# Side-chain changes in a minibinder against a Sulfurimonas site-specific integrase

The target was a site-specific integrase from Sulfurimonas, possibly a single domain of it.

Target sequence: MKIQRIKKSITEKEYKKLMAYARGDEDIKEFNQKRFFKIFSLLYYSGLRVNEITQIKYSHVDDIIQNGETVVISHKTKMERVLYFSESAIKEIKKYFTYAENELDNFCITSWGNPKKTFHEISLIQLVNKYMKQILGTGFTSHSFRQGLITEMGSRSVNPRIIQSFIGHKNINTTLGYIRPTEDDIKNSLVR

Starting binder: MTFKEKFIERLIELMREKLRAVIEEEGLDEDYDINGVAEDDAYDFIRNNPDEADEELEKLKAEQ

Structure prediction before any mutation:
């Protein structure tokens, strides 16, 4: 029997808790800590799914840092999507990514130090879910970052079509499902 | 079966169980090669963590 559960969101509070935990963990190996920061900063700021992170190379990160945007291409469908980043997002991402020009074709996120081998998708999801359960508790999934981003944009009254365009939802109803106006929002929106 | 072979098999089974748990928790419908991924992840762990792998192997020998 497939159980449908309400998934918890990751917003700024949860993100800060994740990053503070890894920063303060005296037992974490340096490789794992640096990888933790790369994974979670990308997830939080990019709107990418966890399994999409496996395909990110330093050339994508370089685009983000230099231009505030990058193009992600699904190798199965060949669909392009442009990701956009604010100045604050760029500043945060810069903290965690160091690379040389000859590393631009290397994957950012690897299971161990081989830059030409990325994670298996399911293995990265397992790793991310392990950290979220350990640090934040149960109820978080690989979708919690995107859900949180949509929730935060919705709480700031961003037009749902803008949210849809940014996240890449084909169906606006998927985006609308995350936006929940309060009674005060409704009262304050009356034009008559 | 040698202790090394028993250790590797135990590690693969652990990886497999974790991957199955993720699939259930995420509601993933895709047909993943769980056995292949678990094996690859287990050998990656050993290659990249030789001291920890040796420690766990010695613990397995002591359980005999």
């Amino acid at each position: 029997m497939k159980i449908q559960r309400i998934k918890k969101s990751i917003t700024e509070k949860e993100y800060k808790k994740l990053m503070a935990y890894a920063r303060g963990d005296e037992d974490i190996k340096e490789f794992n800590q640096k990888r933790f920061f790369k994974i979670f900063s990308l997830l939080y700021y990019s709107g990418l799914r966890v399994n999409e992170i496996t395909q990110i190379k330093y050339s994508h990160v370089d685009d983000i840092i230099q231009n505030g945007e990058t193009v992600v291409i699904s190798h199965k469908t060949k669909m392009e999507r442009v990701l956009y980043f604010s100045e604050s997002a760029i500043k945060e991402i810069k903290k965690y990514f160091t690379y040389a020009e000859n590393e631009l074709d290397n994957f950012c996120i690897t299971s161990w130090g081989n830059p030409k081998k990325t994670f298996h998708e399911i293995s990265l999801i397992q790793l991310v879910n392990k950290y979220m359960k350990q640090i934040l508790g149960t109820g978080f999934t690989s979708h919690s970052f995107r859900q949180g981003l949509i929730t935060e944009m919705g709480s700031r009254s961003v037009n749902p079509r803008i949210i849809q365009s940014f996240i890449g939802h084909k169906n606006i109803n998927t985006t609308l499902g995350y936006i929940r106006p309060t009674e005060d929002d409704i009262k304050n929106s009356l034009v008559r | 079966m040698t202790f090394k072979e028993k250790f590797i098999e135990r590690l693969i089974e652990l990886m497999r169980e974790k991957l199955r748990a993720v699939i259930e928790e995420e509601g993933l419908d895709e047909d993943y090669d769980i056995n292949g991924v678990a094996e690859d992840d287990a050998y990656d762990f050993i290659r990249n963590n030789p001291d920890e792998a040796d420690e766990e192997l010695e613990k397995l020998k002591a359980e005999q």

Every effect on binding described here was computed rather than measured, as was every structure.

## Variant 1: K18Y and N48I

Making K18Y in the binder's helix 1 and N48I in helix 2 reduced predicted binding relative to the starting design. Y18 lay against target Q126, as the lysine had. N48 had touched target W112, and isoleucine extended that contact to F31 and S111. Elsewhere, binder D44 gained packing on target S111, while binder E26 lost its packing on S142. These contacts did not explain the decline, and neither change could be blamed separately.

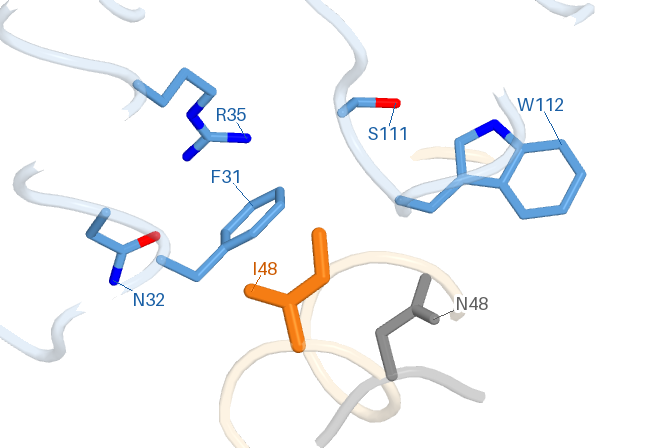
N48I, with the old side chain in gray, the new one in orange, and target F31, N32, R35, S111 and W112 in blue. Each close-up shows one of several predicted models, with close polar atoms joined by dashes; the discussion ignores those that don't recur across predictions.

## Variant 2: R47F

R47F, in helix 2 of the starting design, improved predicted binding and became the running best. The arginine had sat close to target K117, another positive charge. Phenylalanine removed that pairing and rested against target W112, so relief of repulsion and aromatic packing probably both contributed.

The pose also shifted. Binder D44 gained a salt bridge with target R35, binder Y32 reached target H120, and binder E26 traded its contacts with target S142 for a hydrogen bond to H143.

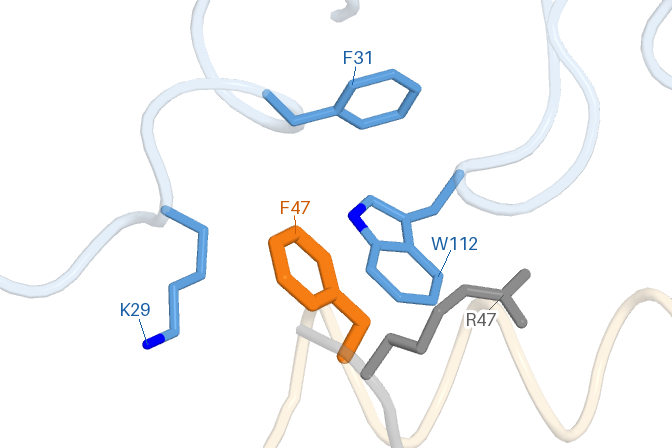
R47F beside target K29, F31 and W112, with the old binder superimposed on the new pose.

## Variant 3: D44E and F47R

Combining D44E with the reversion F47R, both in helix 2, ranked worse than the running best. D44 had formed a salt bridge with target R35, packed against S111 and hydrogen-bonded to the backbone of W112. Glutamate only grazed S111 and W112, while R47 gave up the ring's contact with W112 and found no stable partner. The extra methylene at 44 may have misplaced the carboxylate, although losing F47 could have explained the result alone.

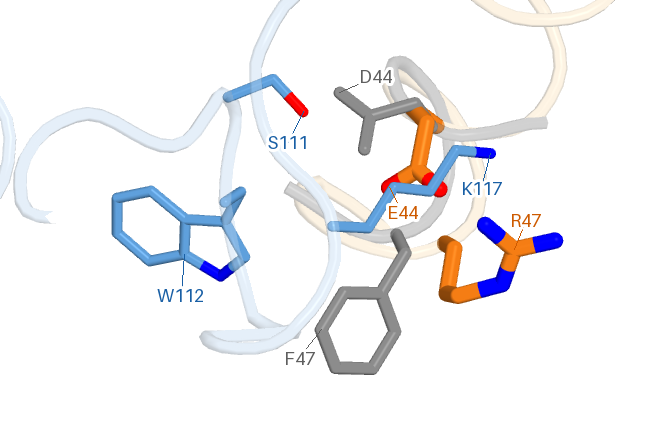
D44E and F47R near target S111, W112 and K117, with the old binder superimposed on the new pose.

## Variant 4: P50L

With P50L, at the start of helix 3, the design was predicted to bind far worse. Proline had rested on target K29, whereas leucine made no lasting contact. The salt bridge from binder E52 to target K130 also disappeared, as did packing between binder L19 and target S123. Proline restricts the backbone and often suits the first turn of a helix, so it may have been holding helix 3 in position.

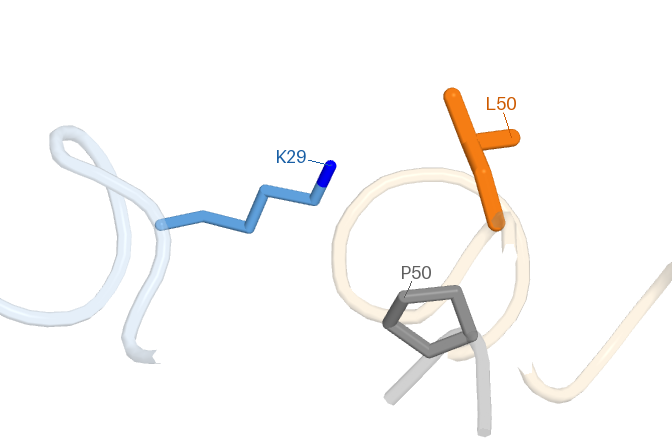
P50L next to target K29.

## Variant 5: L28I and I34N

L28I, in the loop after helix 1, together with I34N in helix 2 sharply reduced predicted binding. Both original residues had only brushed target I122, with L28 also skimming I125, yet the variant could not be placed reliably on the target. Such light contacts did not account for so large a loss. A polar residue at 34 or a beta-branched one at 28 may have disturbed the binder's own packing.

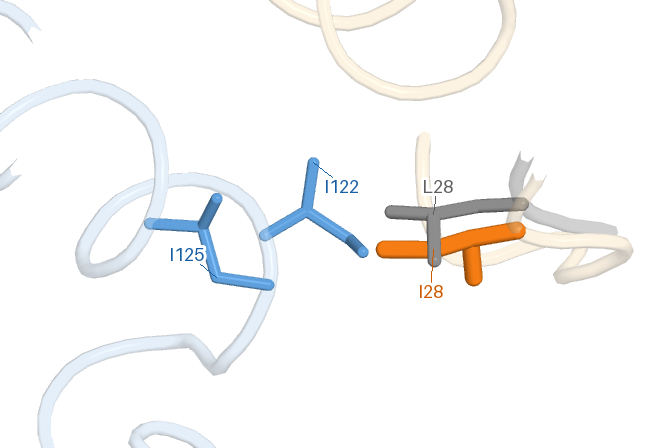
L28I near target I122 and I125.

## Variant 6: L19Y

The helix 1 change L19Y ranked far worse. Leucine had fitted against target I122 and S123, and with tyrosine no dependable pose emerged. The likely reading was that this spot had room for a medium aliphatic side chain but not for a long, rigid ring with a polar tip.

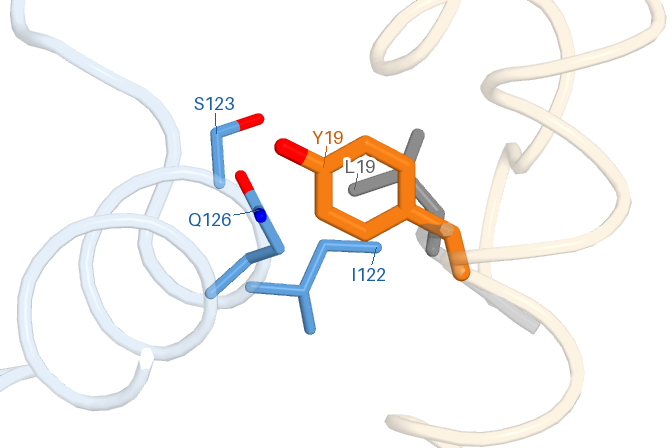
L19Y overlaid on the earlier pose, with target I122, S123 and Q126.

## Variant 7: V22E

Predicted binding fell steeply with V22E, one turn further along helix 1. Valine had lain against target I125 and Q126, while the glutamate variant had no well-defined placement. Burying a carboxylate against a hydrocarbon side chain such as I125 strips away its water without replacing those hydrogen bonds, which plausibly caused the loss.

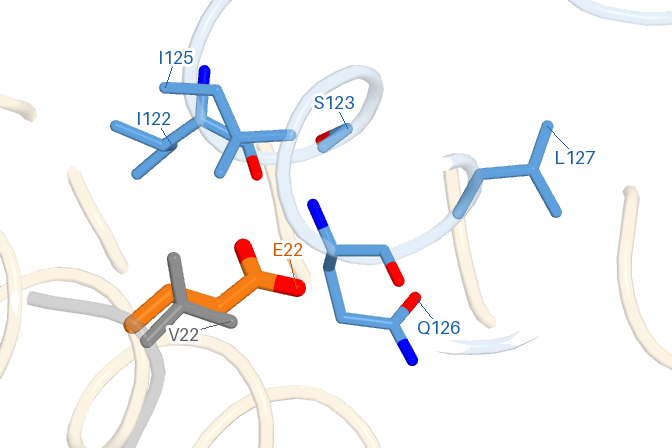
V22E overlaid on the earlier pose, among target I122, I125 and Q126.

## Variant 8: N48P

N48P, at the end of helix 2, was expected to hurt binding badly. In the running best the asparagine touched target N32, but with proline the binder's position became uncertain. Proline lacks the amide hydrogen needed for helical hydrogen bonding, so a distorted helix end may have mattered more than the missing side-chain contact.

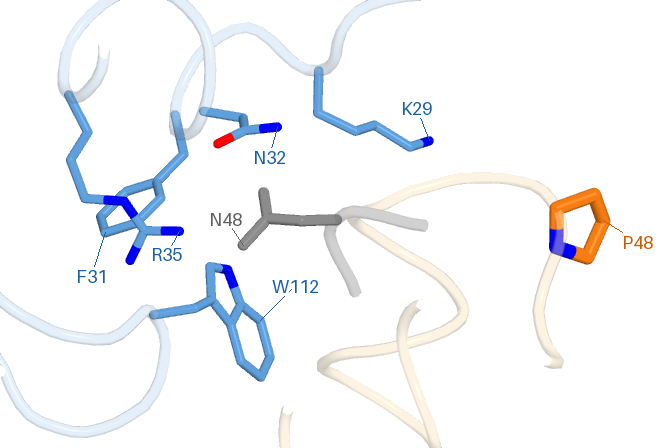
N48P overlaid on the earlier pose, near target F31, N32, R35 and W112.

## Variant 9: N49W and P50D

The pair N49W and P50D, where a short loop entered helix 3, ranked far worse. N49 had made only glancing contact with target K130, and P50 had leaned on K29. An aspartate near that lysine might have looked attractive, but the variant yielded no trustworthy pose. As with P50L, losing the proline was a plausible cause, though the bulky tryptophan could also have contributed.

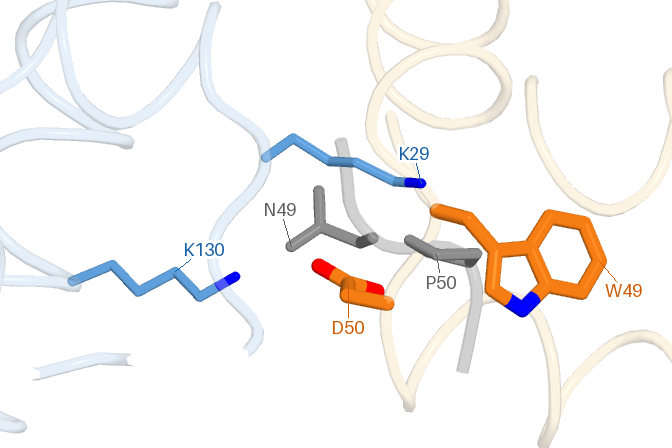
N49W and P50D overlaid on the earlier pose, with target K29 and K130.

## Variant 10: K18Q

With K18Q in helix 1, the design was predicted to bind better, and the change joined R47F in the running best. Lysine had simply packed against target Q126. Glutamine kept that packing and added a hydrogen bond, as two amides readily can, since each is both donor and acceptor. That bond was the likeliest source of the gain, which came despite binder D51 now lying near the similarly charged target D27.

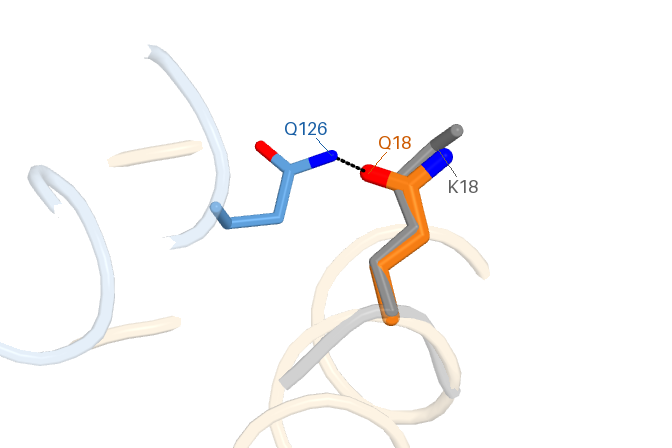
K18Q beside target Q126.

## Variant 11: F47Y

F47Y left predicted binding essentially unchanged, so the running best kept phenylalanine. Either ring reached from helix 2 to target K29 and W112. The hydroxyl added no new interaction, suggesting that the ring was the useful part.

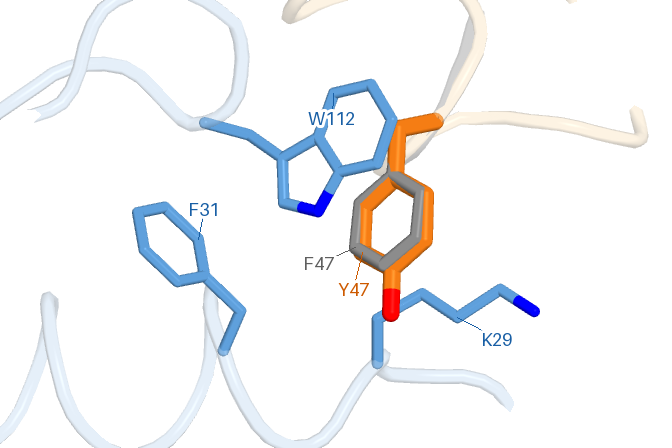
F47Y with target K29, F31 and W112.

## Variant 12: V37A and F47A

Trimming two helix 2 residues with V37A and F47A reduced predicted binding. A37 still touched target H120 and A47 still touched W112, but position 47 no longer reached K29. Helix 1 contacts changed too: binder V22 and E26 came off target I125, and binder Q18 stopped packing on Q126, although E26 gained hydrogen bonds to target S142. The methyl groups probably buried too little surface, but their separate effects were not resolved.

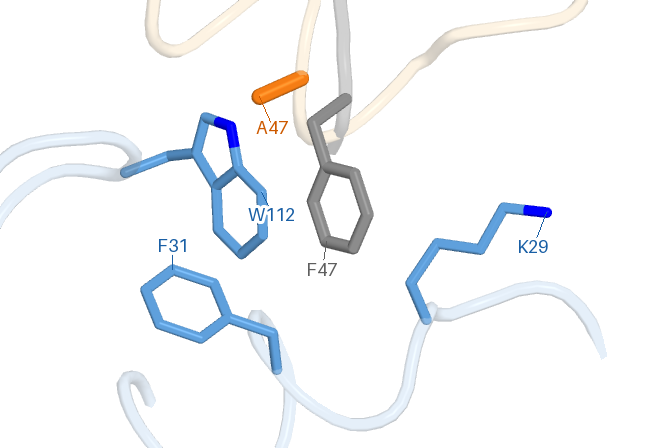
F47A with target K29, F31 and W112.

## Variant 13: L28F and V37I

L28F in the first loop and V37I in helix 2 together improved predicted binding, and both were carried into the running best. Where L28 had only skimmed target I122 and I125, phenylalanine packed against both. I37 kept the valine's contact with target H120 and extended to I122. In addition, binder V22 gained packing on I122, and binder E26 on target H143.

The larger hydrophobic side chains appeared to enclose target I122 more completely. Since they arrived together, the credit belonged to the pair.

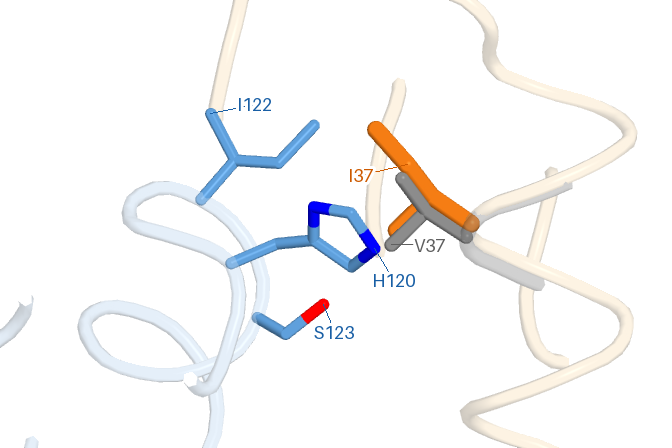
V37I beside target H120, I122 and S123.

## Variant 14: F28H and Y32I

The loop changes F28H and Y32I ranked worse than the new running best. H28 kept contact with target I122 but left I125, instead packing against E121 and hydrogen-bonding to it. I32 also kept I122 but lost the tyrosine's packing and hydrogen bond with E121. In effect, the bond to E121 moved between binder residues while I125 lost a hydrophobic partner, which was apparently a poor trade.

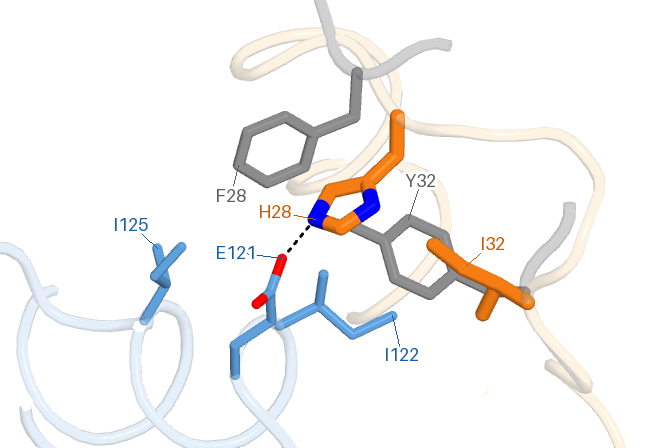
F28H and Y32I with target E121, I122 and I125.

## Variant 15: F47L

On its own, F47L was expected to hurt binding. Leucine still met target W112 from helix 2, so no lost partner explained the result. Given that tyrosine had matched phenylalanine, the position seemed to prefer a flat aromatic ring against the tryptophan over a side chain that was merely hydrophobic.

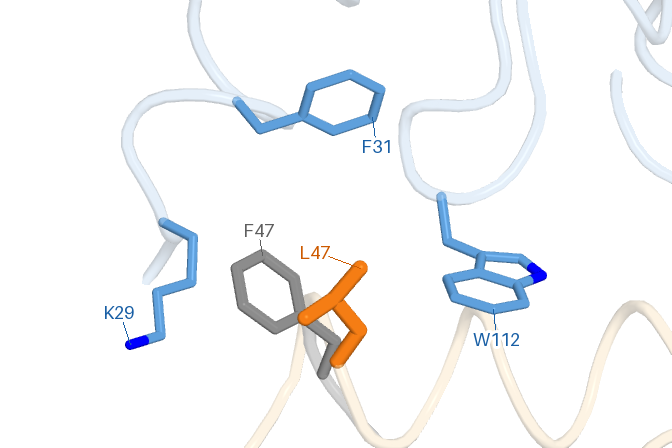
F47L with target K29, F31 and W112.

## Variant 16: Y32T and N48Q

Predicted binding was greatly reduced by Y32T in the loop combined with N48Q in helix 2. Y32 had hydrogen-bonded to target E121 and packed on both E121 and I122, whereas the short threonine scarcely reached I122. Binder I37 also lost I122, and binder E26 lost its packing on target H143. Q48 touched target N32 just as asparagine had. The contacts therefore pointed toward Y32T, though the variant did not isolate it.

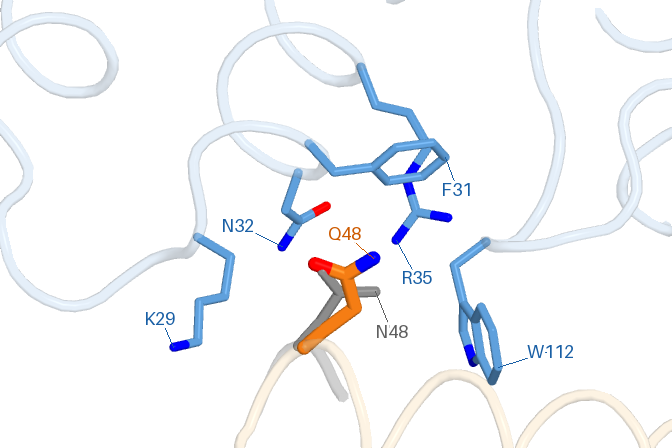
N48Q near target F31, N32, R35 and W112.

## Variant 17: E30K

The charge reversal E30K ranked about the same as the running best and was not kept. This loop glutamate had no consistent target contact, and lysine formed a salt bridge with target E121. Exposed salt bridges often yield little because water competes for both charges and the lysine loses mobility, which may have been the case here.

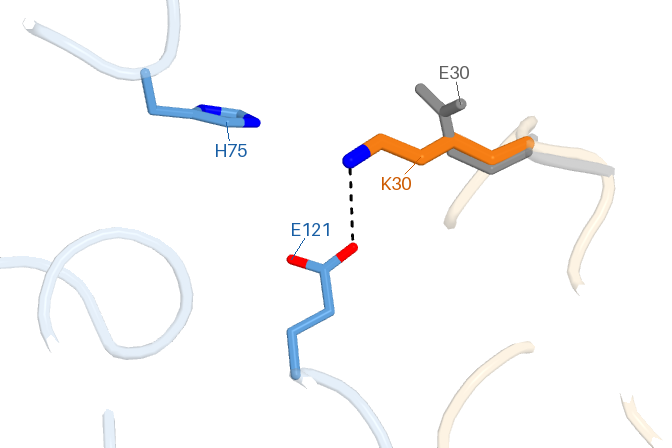
E30K near target H75 and E121.

## The final design

The best design overall was variant 13, carrying K18Q, L28F, V37I and R47F. It ranked far better than the start, and its interface was predicted with confidence.

Final binder: MTFKEKFIERLIELMREQLRAVIEEEGFDEDYDINGIAEDDAYDFIFNNPDEADEELEKLKAEQ

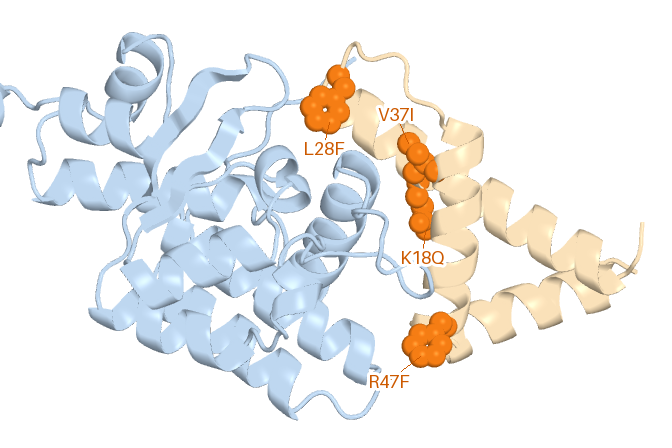
The final complex, with the target in pale blue, the binder in pale orange and the side chains changed from the start as orange spheres.

## What this target wanted from a binder

The predictions favored close hydrophobic packing around target I122 and I125, supplied by binder L19, V22, I23, F28, Y32 and I37. Aliphatic residues suited 19 and 22, the larger pair F28 and I37 outranked leucine and valine, and tyrosine at 32 combined packing with a hydrogen bond to target E121. At a second patch, target W112 was best served by phenylalanine or tyrosine at binder position 47.

Around these patches, the predictions favored glutamine at 18 for target Q126 and proline at 50 against target K29. The modelled interface also paired binder E26 with target H143, D40 with K117, D41 with S123, D44 with R35 and the W112 backbone, and E52 with K130, though none of these acidic residues was changed alone.

The single changes to avoid were tyrosine at 19, glutamate at 22, arginine or leucine at 47, proline at 48 and leucine at 50. Paired changes that shrank the side chains around target I122 or made them more polar also ranked worse, and an added salt bridge from position 30 brought no predicted benefit.